# Tuning a helical minibinder against ribosomal protein L31e

The target is a putative L31e from Parabasalia, a protein of the large ribosomal subunit. The binding site combines a helix, whose small hydrophobic residues are flanked by positive charges, with neighboring strands and loops.

Target sequence: MPKELAPAKIETTIHLQKAVHGTTRRFRAERAIKVIAAAAKKMMHTDVVKIDPELNSRIWIHGKNCPPTRVRVTFERKADEEDAEKMITIASFKNVASFNGLQTTKVVDQ

The starting binder has 77 residues and meets this site with two helices.

Starting sequence: HLSPASQAELQELQQIEQQLQDEMAADFDQLYVAQEKIEEGEGVGENEKRFERVLDEMEVIFYRLLAVQAMMAAVRQ

Predicted structure:
Amino acid sequence: MPKELAPAKIETTIHLQKAVHGTTRRFRAERAIKVIAAAAKKMMHTDVVKIDPELNSRIWIHGKNCPPTRVRVTFERKADEEDAEKMITIASFKNVASFNGLQTTKVVDQ
Amino acid sequence: HLSPASQAELQELQQIEQQLQDEMAADFDQLYVAQEKIEEGEGVGENEKRFERVLDEMEVIFYRLLAVQAMMAAVRQ
């Protein structure tokens, strides 16, 4: 019984910490997307990660150099519609009022 | 359903979970910093290795979190 690639869903807070200094602020939104995709790929064990348009929009909301300091996201692993043998992960935005007390956790549908 | 012993066990597991969550948050910070340095051309090979090492650590932490959360669910039974 493989621990493999059953559908799964987790929520986590991504820290996009502002590097206050010595570094340029250029391309921070692109960097944030790359970090989110890499984490999703590693945690969910899929080769393909798709960034939901809403998540992308929220990362870019103040332009390419001012992503939010933190963003709450959902990583959902599910079967690819075109190839049921392959699983993909969708990274989507989760709107929250506060990050206080929010932890990385598996979302239980039941 | 919950006895005082089960409450104490849950509190201990919750402390372990919090430590793992704090480690996960720190690792996200490290990923962002490593990626920033790669994109700026600072120590690219070294920071690429750092990025992968941190991702490996995060994978371990993630699965430990799932195990701890399953243990807490079992205690709450």

All structures and binding outcomes here are computed, with no experiments behind them. Each round makes three substitutions in the parent sequence, meaning the best binder so far.

## Round 1

Glutamine 21 and methionine 24 change to leucine, and glutamate 39 to phenylalanine. All lie in helix 1, where Gln21 grazes target Gln103 and Thr104, Met24 rests against Met43, and Glu39 forms salt bridges with Arg31 and Lys34.

Given these substitutions, binding is expected to fall far short of the parent sequence. No reliable pose emerges, plausibly because phenylalanine cannot pair with those positive charges.

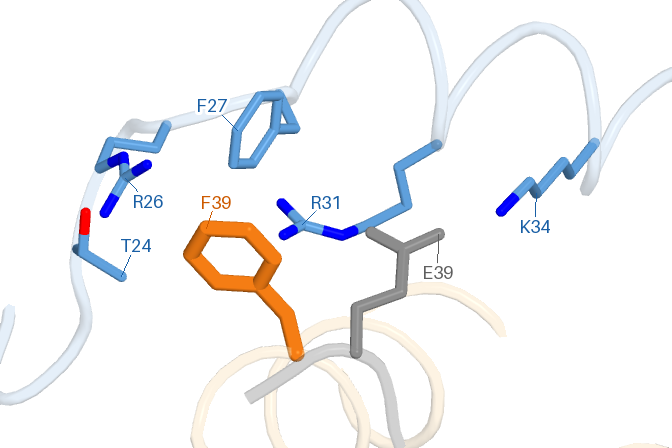
Glutamate 39 to phenylalanine, overlaid on the parent's pose, with the old side chain gray, the new one orange, and target residues including Arg31 and Lys34 blue. These views use one predicted model apiece and draw its polar contacts as dashes; some don't hold up in repeat predictions, and the text doesn't count them.

## Round 2

Glutamine 18 changes to leucine, alanine 25 to glutamine, and leucine 31 to valine. Gln18 has no steady partner, while Ala25 touches target His15 and Leu31 touches Val35.

The variant is predicted to be affinity-lowering and is dropped. Gln25 hydrogen-bonds to target His15, Leu18 brushes Gln103 and Val31 still meets Val35, while binder Leu66 leaves Lys106. These contacts do not clearly explain the decline.

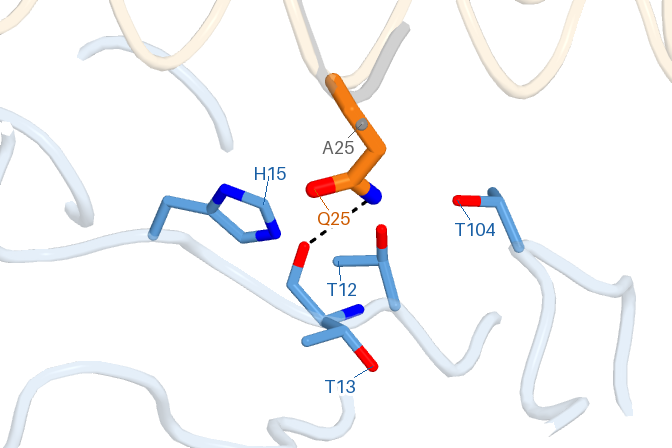
Alanine 25 to glutamine, near target Thr13 and His15.

## Round 3

Phenylalanine 28 changes to leucine, leucine 31 to alanine, and leucine 66 to lysine. Phe28 lies against target Ile14 and Ala39, Leu31 against Val35, and Leu66 against Lys106.

The variant shows much poorer predicted binding and finds no convincing placement. Shrinking two neighboring side chains may leave the hydrophobic patch underfilled.

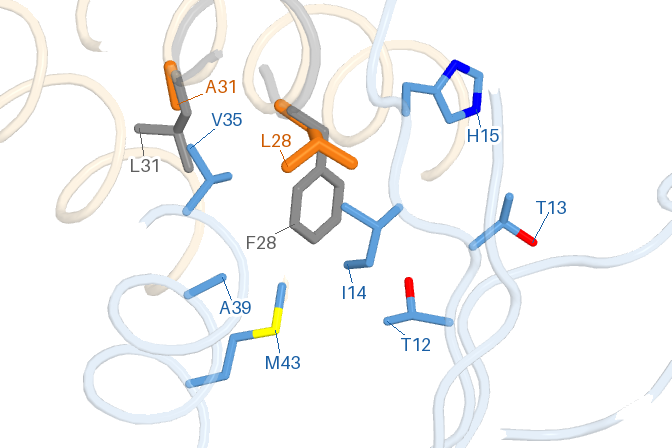
Phenylalanine 28 to leucine and leucine 31 to alanine, overlaid near target Ile14, Val35 and Ala39.

## Round 4

Glutamine 21 and glutamate 40 change to arginine, and glutamate 39 to leucine. Gln21 skims target Gln103, Glu40 touches Thr24, and Glu39 pairs with Arg31 and Lys34.

Under these substitutions, modelled affinity drops sharply and the pose becomes uncertain. Removing two acids while adding two arginines probably suits this basic surface poorly.

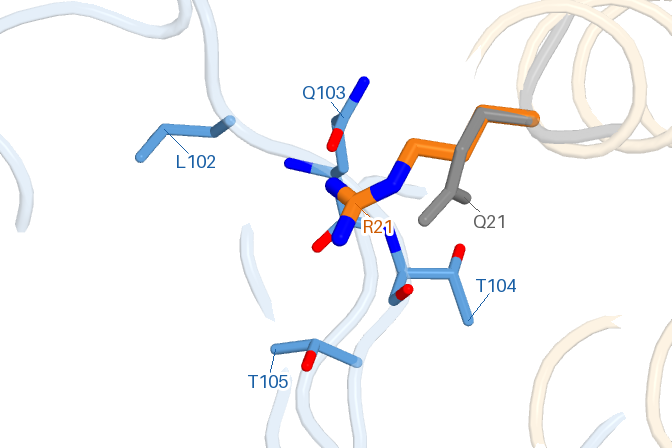
Glutamine 21 to arginine, overlaid near target Gln103 and Thr104.

## Round 5

Leucine 31 and tyrosine 63 change to phenylalanine, and leucine 66 to valine. Leu31 contacts target Val35. On helix 2, Tyr63 touches target His45 and hydrogen-bonds to the Met43 backbone, while Leu66 meets Lys106.

The variant is expected to trail the parent sequence badly, with no dependable pose. Crowding at position 31 or loss of the tyrosine hydroxyl could be responsible.

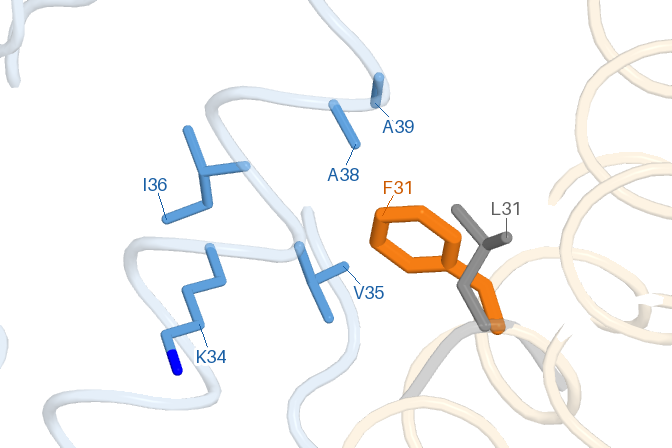
Leucine 31 to phenylalanine, overlaid near target Val35 and Ala38.

## Round 6

Phenylalanines 28 and 51 change to leucine, and phenylalanine 62 to tryptophan. Phe28 covers target Ile14 and Ala39, Phe51 covers Ala38, and Phe62 sits among Ile10, Met43 and Thr104.

This combination is predicted to be strongly affinity-lowering, and its placement is unresolved. Resizing three hydrophobic contacts at once may spoil the fit.

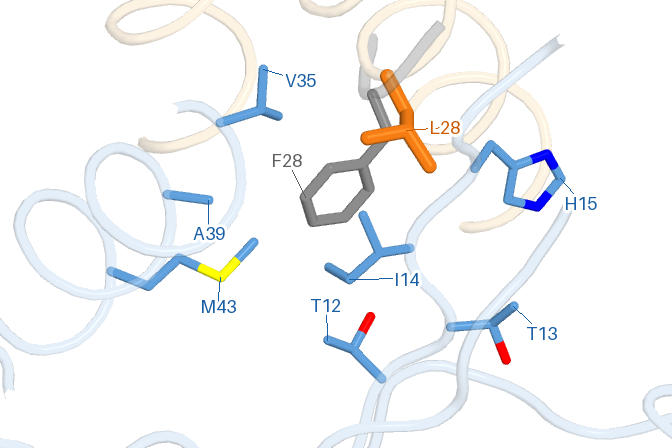
Phenylalanine 28 to leucine, overlaid near target Ile14 and Ala39.

## Round 7

Glutamate 17 and alanine 25 change to aspartate, and glutamine 35 to leucine. Along helix 1, Glu17 just reaches target Gln103, Ala25 touches His15, and Gln35 lies against Arg31.

The variant shows better predicted binding and becomes the parent sequence. Asp17 settles against target Gln103. Asp25 hydrogen-bonds through its backbone to target His15 and gains a salt bridge with Arg70. Leu35 stays against target Arg31, whose side chain has a nonpolar stretch suited to leucine. Elsewhere, binder Leu66 trades Lys106 for Thr104, and Glu39 loses its bridge to Lys34. The new charge pair is a plausible contributor, though no substitution is tested alone.

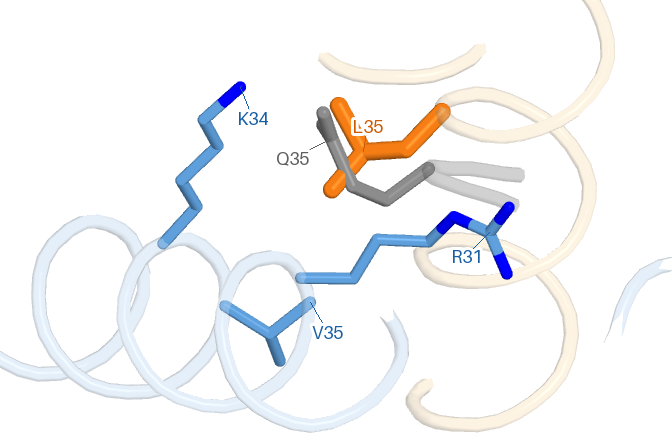
Glutamine 35 to leucine, near target Arg31, Lys34 and Val35.

## Round 8

Aspartate 25 changes to leucine, and glutamate 39 and tyrosine 63 to tryptophan. The two acids pair with target Arg70 and Arg31, respectively, and Tyr63 bonds to the Met43 backbone.

Computed affinity falls steeply, leaving no trustworthy pose. Exchanging two salt bridges for uncharged bulk is a likely cause.

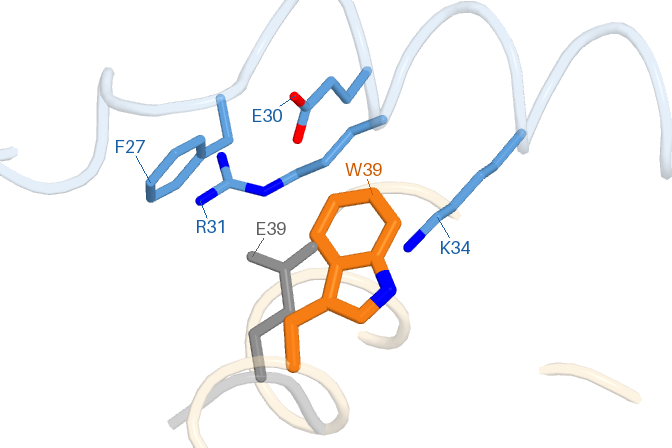
Glutamate 39 to tryptophan, overlaid near target Arg31 and Lys34.

## Round 9

Glutamate 36 changes to aspartate, leucine 55 to tryptophan, and leucine 66 to isoleucine. Glu36 touches target Arg31, Leu55 fits against Ala38 and Lys42, and Leu66 now meets Ile10, Thr104 and Thr105.

Given these changes, binding is expected to be far weaker. The binder has no clear placement, perhaps because tryptophan is too large to sit against the target helix.

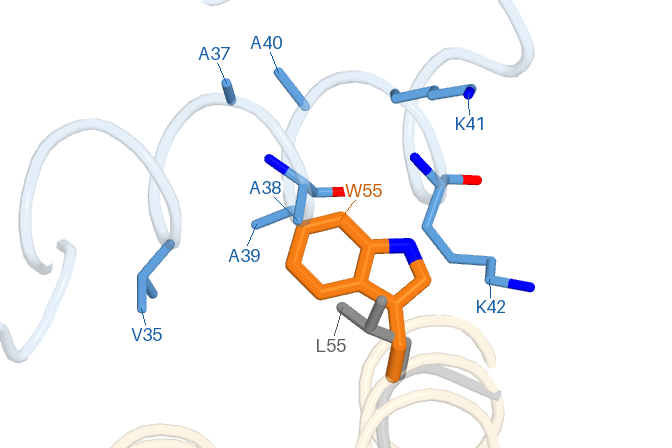
Leucine 55 to tryptophan, overlaid near target Ala38 and Lys42.

## Round 10

Glutamine 21 changes to tyrosine, aspartate 25 to glutamate, and leucine 66 to serine. Gln21 brushes target Leu102 and Gln103, Asp25 engages His15 and Arg70, and Leu66 spans Ile10, Thr104 and Thr105.

The set is predicted to lower affinity greatly, with no settled pose. Glutamate preserves the charge but may overreach, and serine gives up most of leucine's nonpolar surface.

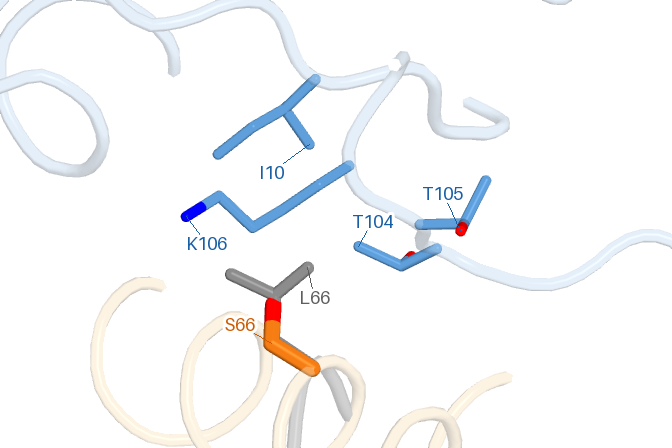
Leucine 66 to serine, overlaid near target Ile10, Thr104 and Thr105.

## Round 11

Glutamine 21 and aspartate 56 change to serine, and leucine 66 to proline. Gln21 and Leu66 face the target loop around Gln103 and Thr104, while Asp56 pairs with target Lys42.

The variant shows far poorer modelled binding and cannot be placed reliably. Proline probably distorts helix 2, and serine cannot replace the salt bridge.

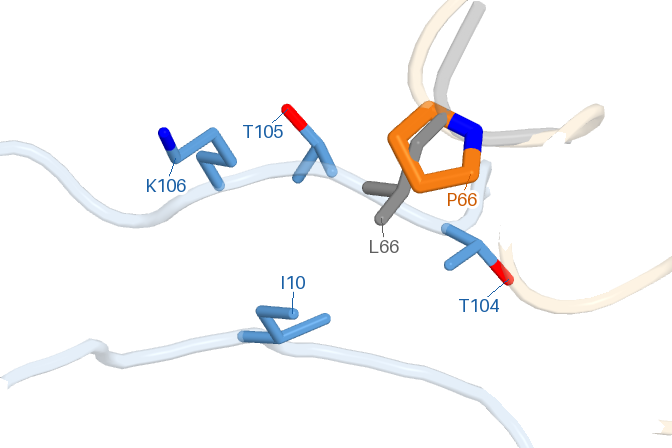
Leucine 66 to proline, overlaid near target Ile10, Thr104 and Thr105.

## Round 12

Aspartate 25 changes to tyrosine, and leucine 55 and methionine 72 to isoleucine. Asp25 pairs with target Arg70, Leu55 contacts Ala38 and Lys42, and Met72 grazes Gln103.

Under these substitutions, predicted affinity plunges and the pose is doubtful. The lost charge may matter, as may isoleucine's branching near the backbone, which suits helices less well.

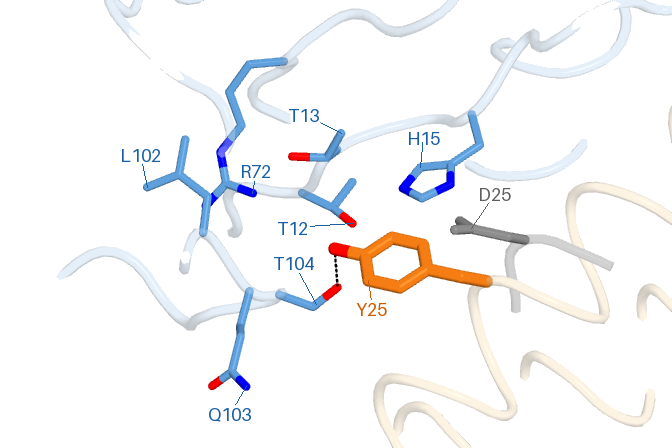
Aspartate 25 to tyrosine, near target His15 and Arg72.

## Round 13

Aspartate 17 changes to glutamine, aspartate 25 to serine, and tyrosine 63 to arginine. Asp17 touches target Gln103, Asp25 engages His15 and Arg70, and Tyr63 meets Met43 and His45.

The variant is expected to fall short of the parent sequence. Gln17 and Ser25 still touch target Gln103 and His15, but the Arg70 bridge disappears and Arg63 scarcely reaches His45. These losses appear to outweigh gains elsewhere, including binder Glu39's restored bridge to Lys34.

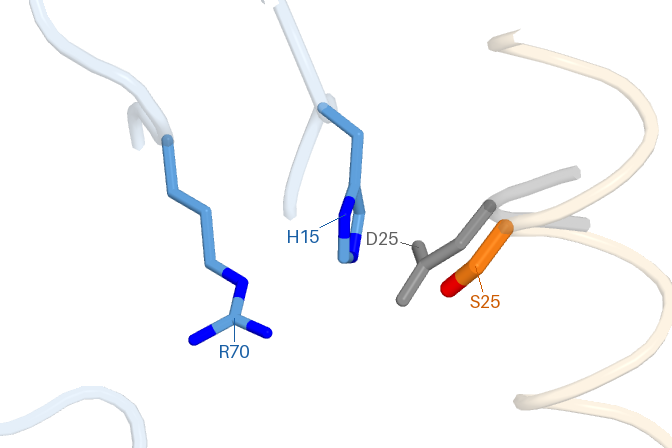
Aspartate 25 to serine, near target His15 and Arg70.

## Round 14

Phenylalanine 62 changes to methionine, glutamine 69 to threonine, and alanine 73 to glutamate, all in helix 2. Phe62 contacts target Ile10, Met43 and Thr104, Gln69 rests on Gln103 and Thr105, and Ala73 has no consistent partner.

This variant is predicted to be affinity-enhancing and becomes the parent sequence. Thr69 hydrogen-bonds to target Gln103 and the Thr104 backbone while still touching Thr105. Met62 keeps target Ile10 and Met43, and Glu73 makes no steady contact. Binder Leu66 shifts from Ile10 to Lys106, and Tyr63 now hydrogen-bonds to His45 instead of Met43. Threonine's grip on the loop may explain the gain, but its share cannot be separated out.

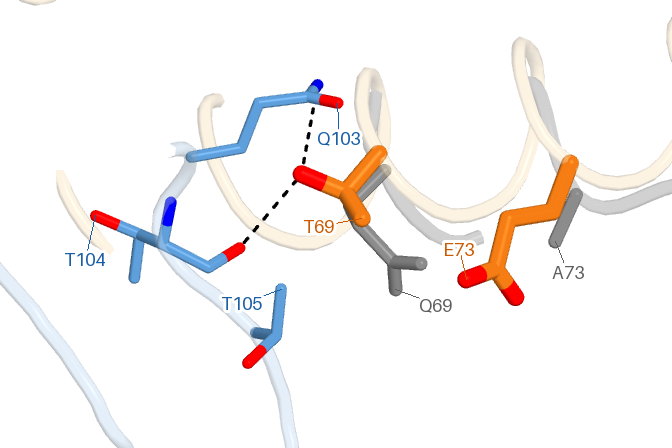
Glutamine 69 to threonine and alanine 73 to glutamate, with target Gln103, Thr104 and Thr105.

## Round 15

Aspartate 29 changes to threonine, leucine 55 to glutamine, and arginine 76 to glutamate. Asp29 hydrogen-bonds to target His15, Leu55 covers Ala38 and Lys42, and Arg76 skims Gln103.

The variant shows much weaker computed binding, without a credible pose. Placing a polar amide against target Ala38 may be costly, as may disturbing the His15 bond.

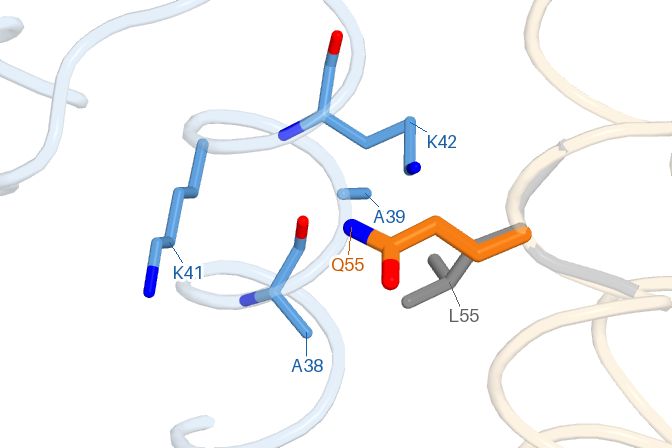
Leucine 55 to glutamine, overlaid near target Ala38 and Lys42.

## Round 16

Phenylalanine 28 changes to glutamine, aspartate 56 to asparagine, and tyrosine 63 to proline. Phe28 now nestles among target Ile14, His15 and Val35, Asp56 pairs with Lys42, and Tyr63 bonds to His45.

Predicted affinity goes down sharply, and no firm pose remains. Losing a ring and a charge while putting proline in a helix offers several possible causes.

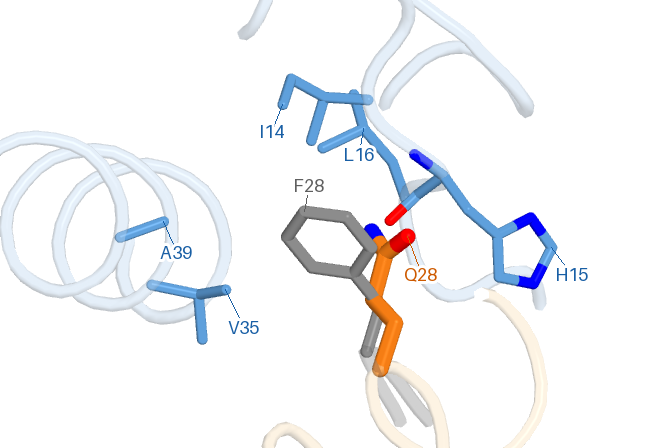
Phenylalanine 28 to glutamine, overlaid near target Ile14, His15 and Val35.

## The final design

The best design comes from round 14 and is predicted to bind far better than the start. It carries Asp17, Asp25 and Leu35 from round 7, plus Met62, Thr69 and Glu73.

Final sequence: HLSPASQAELQELQQIDQQLQDEMDADFDQLYVALEKIEEGEGVGENEKRFERVLDEMEVIMYRLLAVTAMMEAVRQ

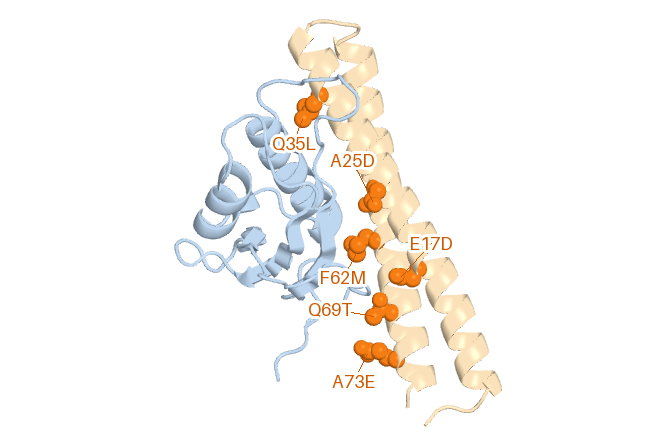
The final complex, with the target pale blue, the binder pale orange, and side chains that differ from the start as orange spheres.

## What this target wants

The predictions favor a hydrophobic center. Binder Phe28, Leu31 and Tyr32 gather around target Val35, Phe51 and Leu55 cover Ala38, and Met24 and Met62 meet Met43.

Around that center, they favor acids facing the target's positive charges: binder Asp25 for Arg70, Glu39 for Arg31 and Lys34, and Glu52 and Asp56 for Lys42. Along the target loop from Gln103 to Lys106, they favor nonpolar leucines at binder positions 65 and 66 beside a short hydrogen-bonding residue at 69.

The predictions disfavor combinations that remove those acids, put proline in a helix, shrink Phe28, or replace Leu31 or Leu55. Because the substitutions always come in threes, each single-position preference remains an inference.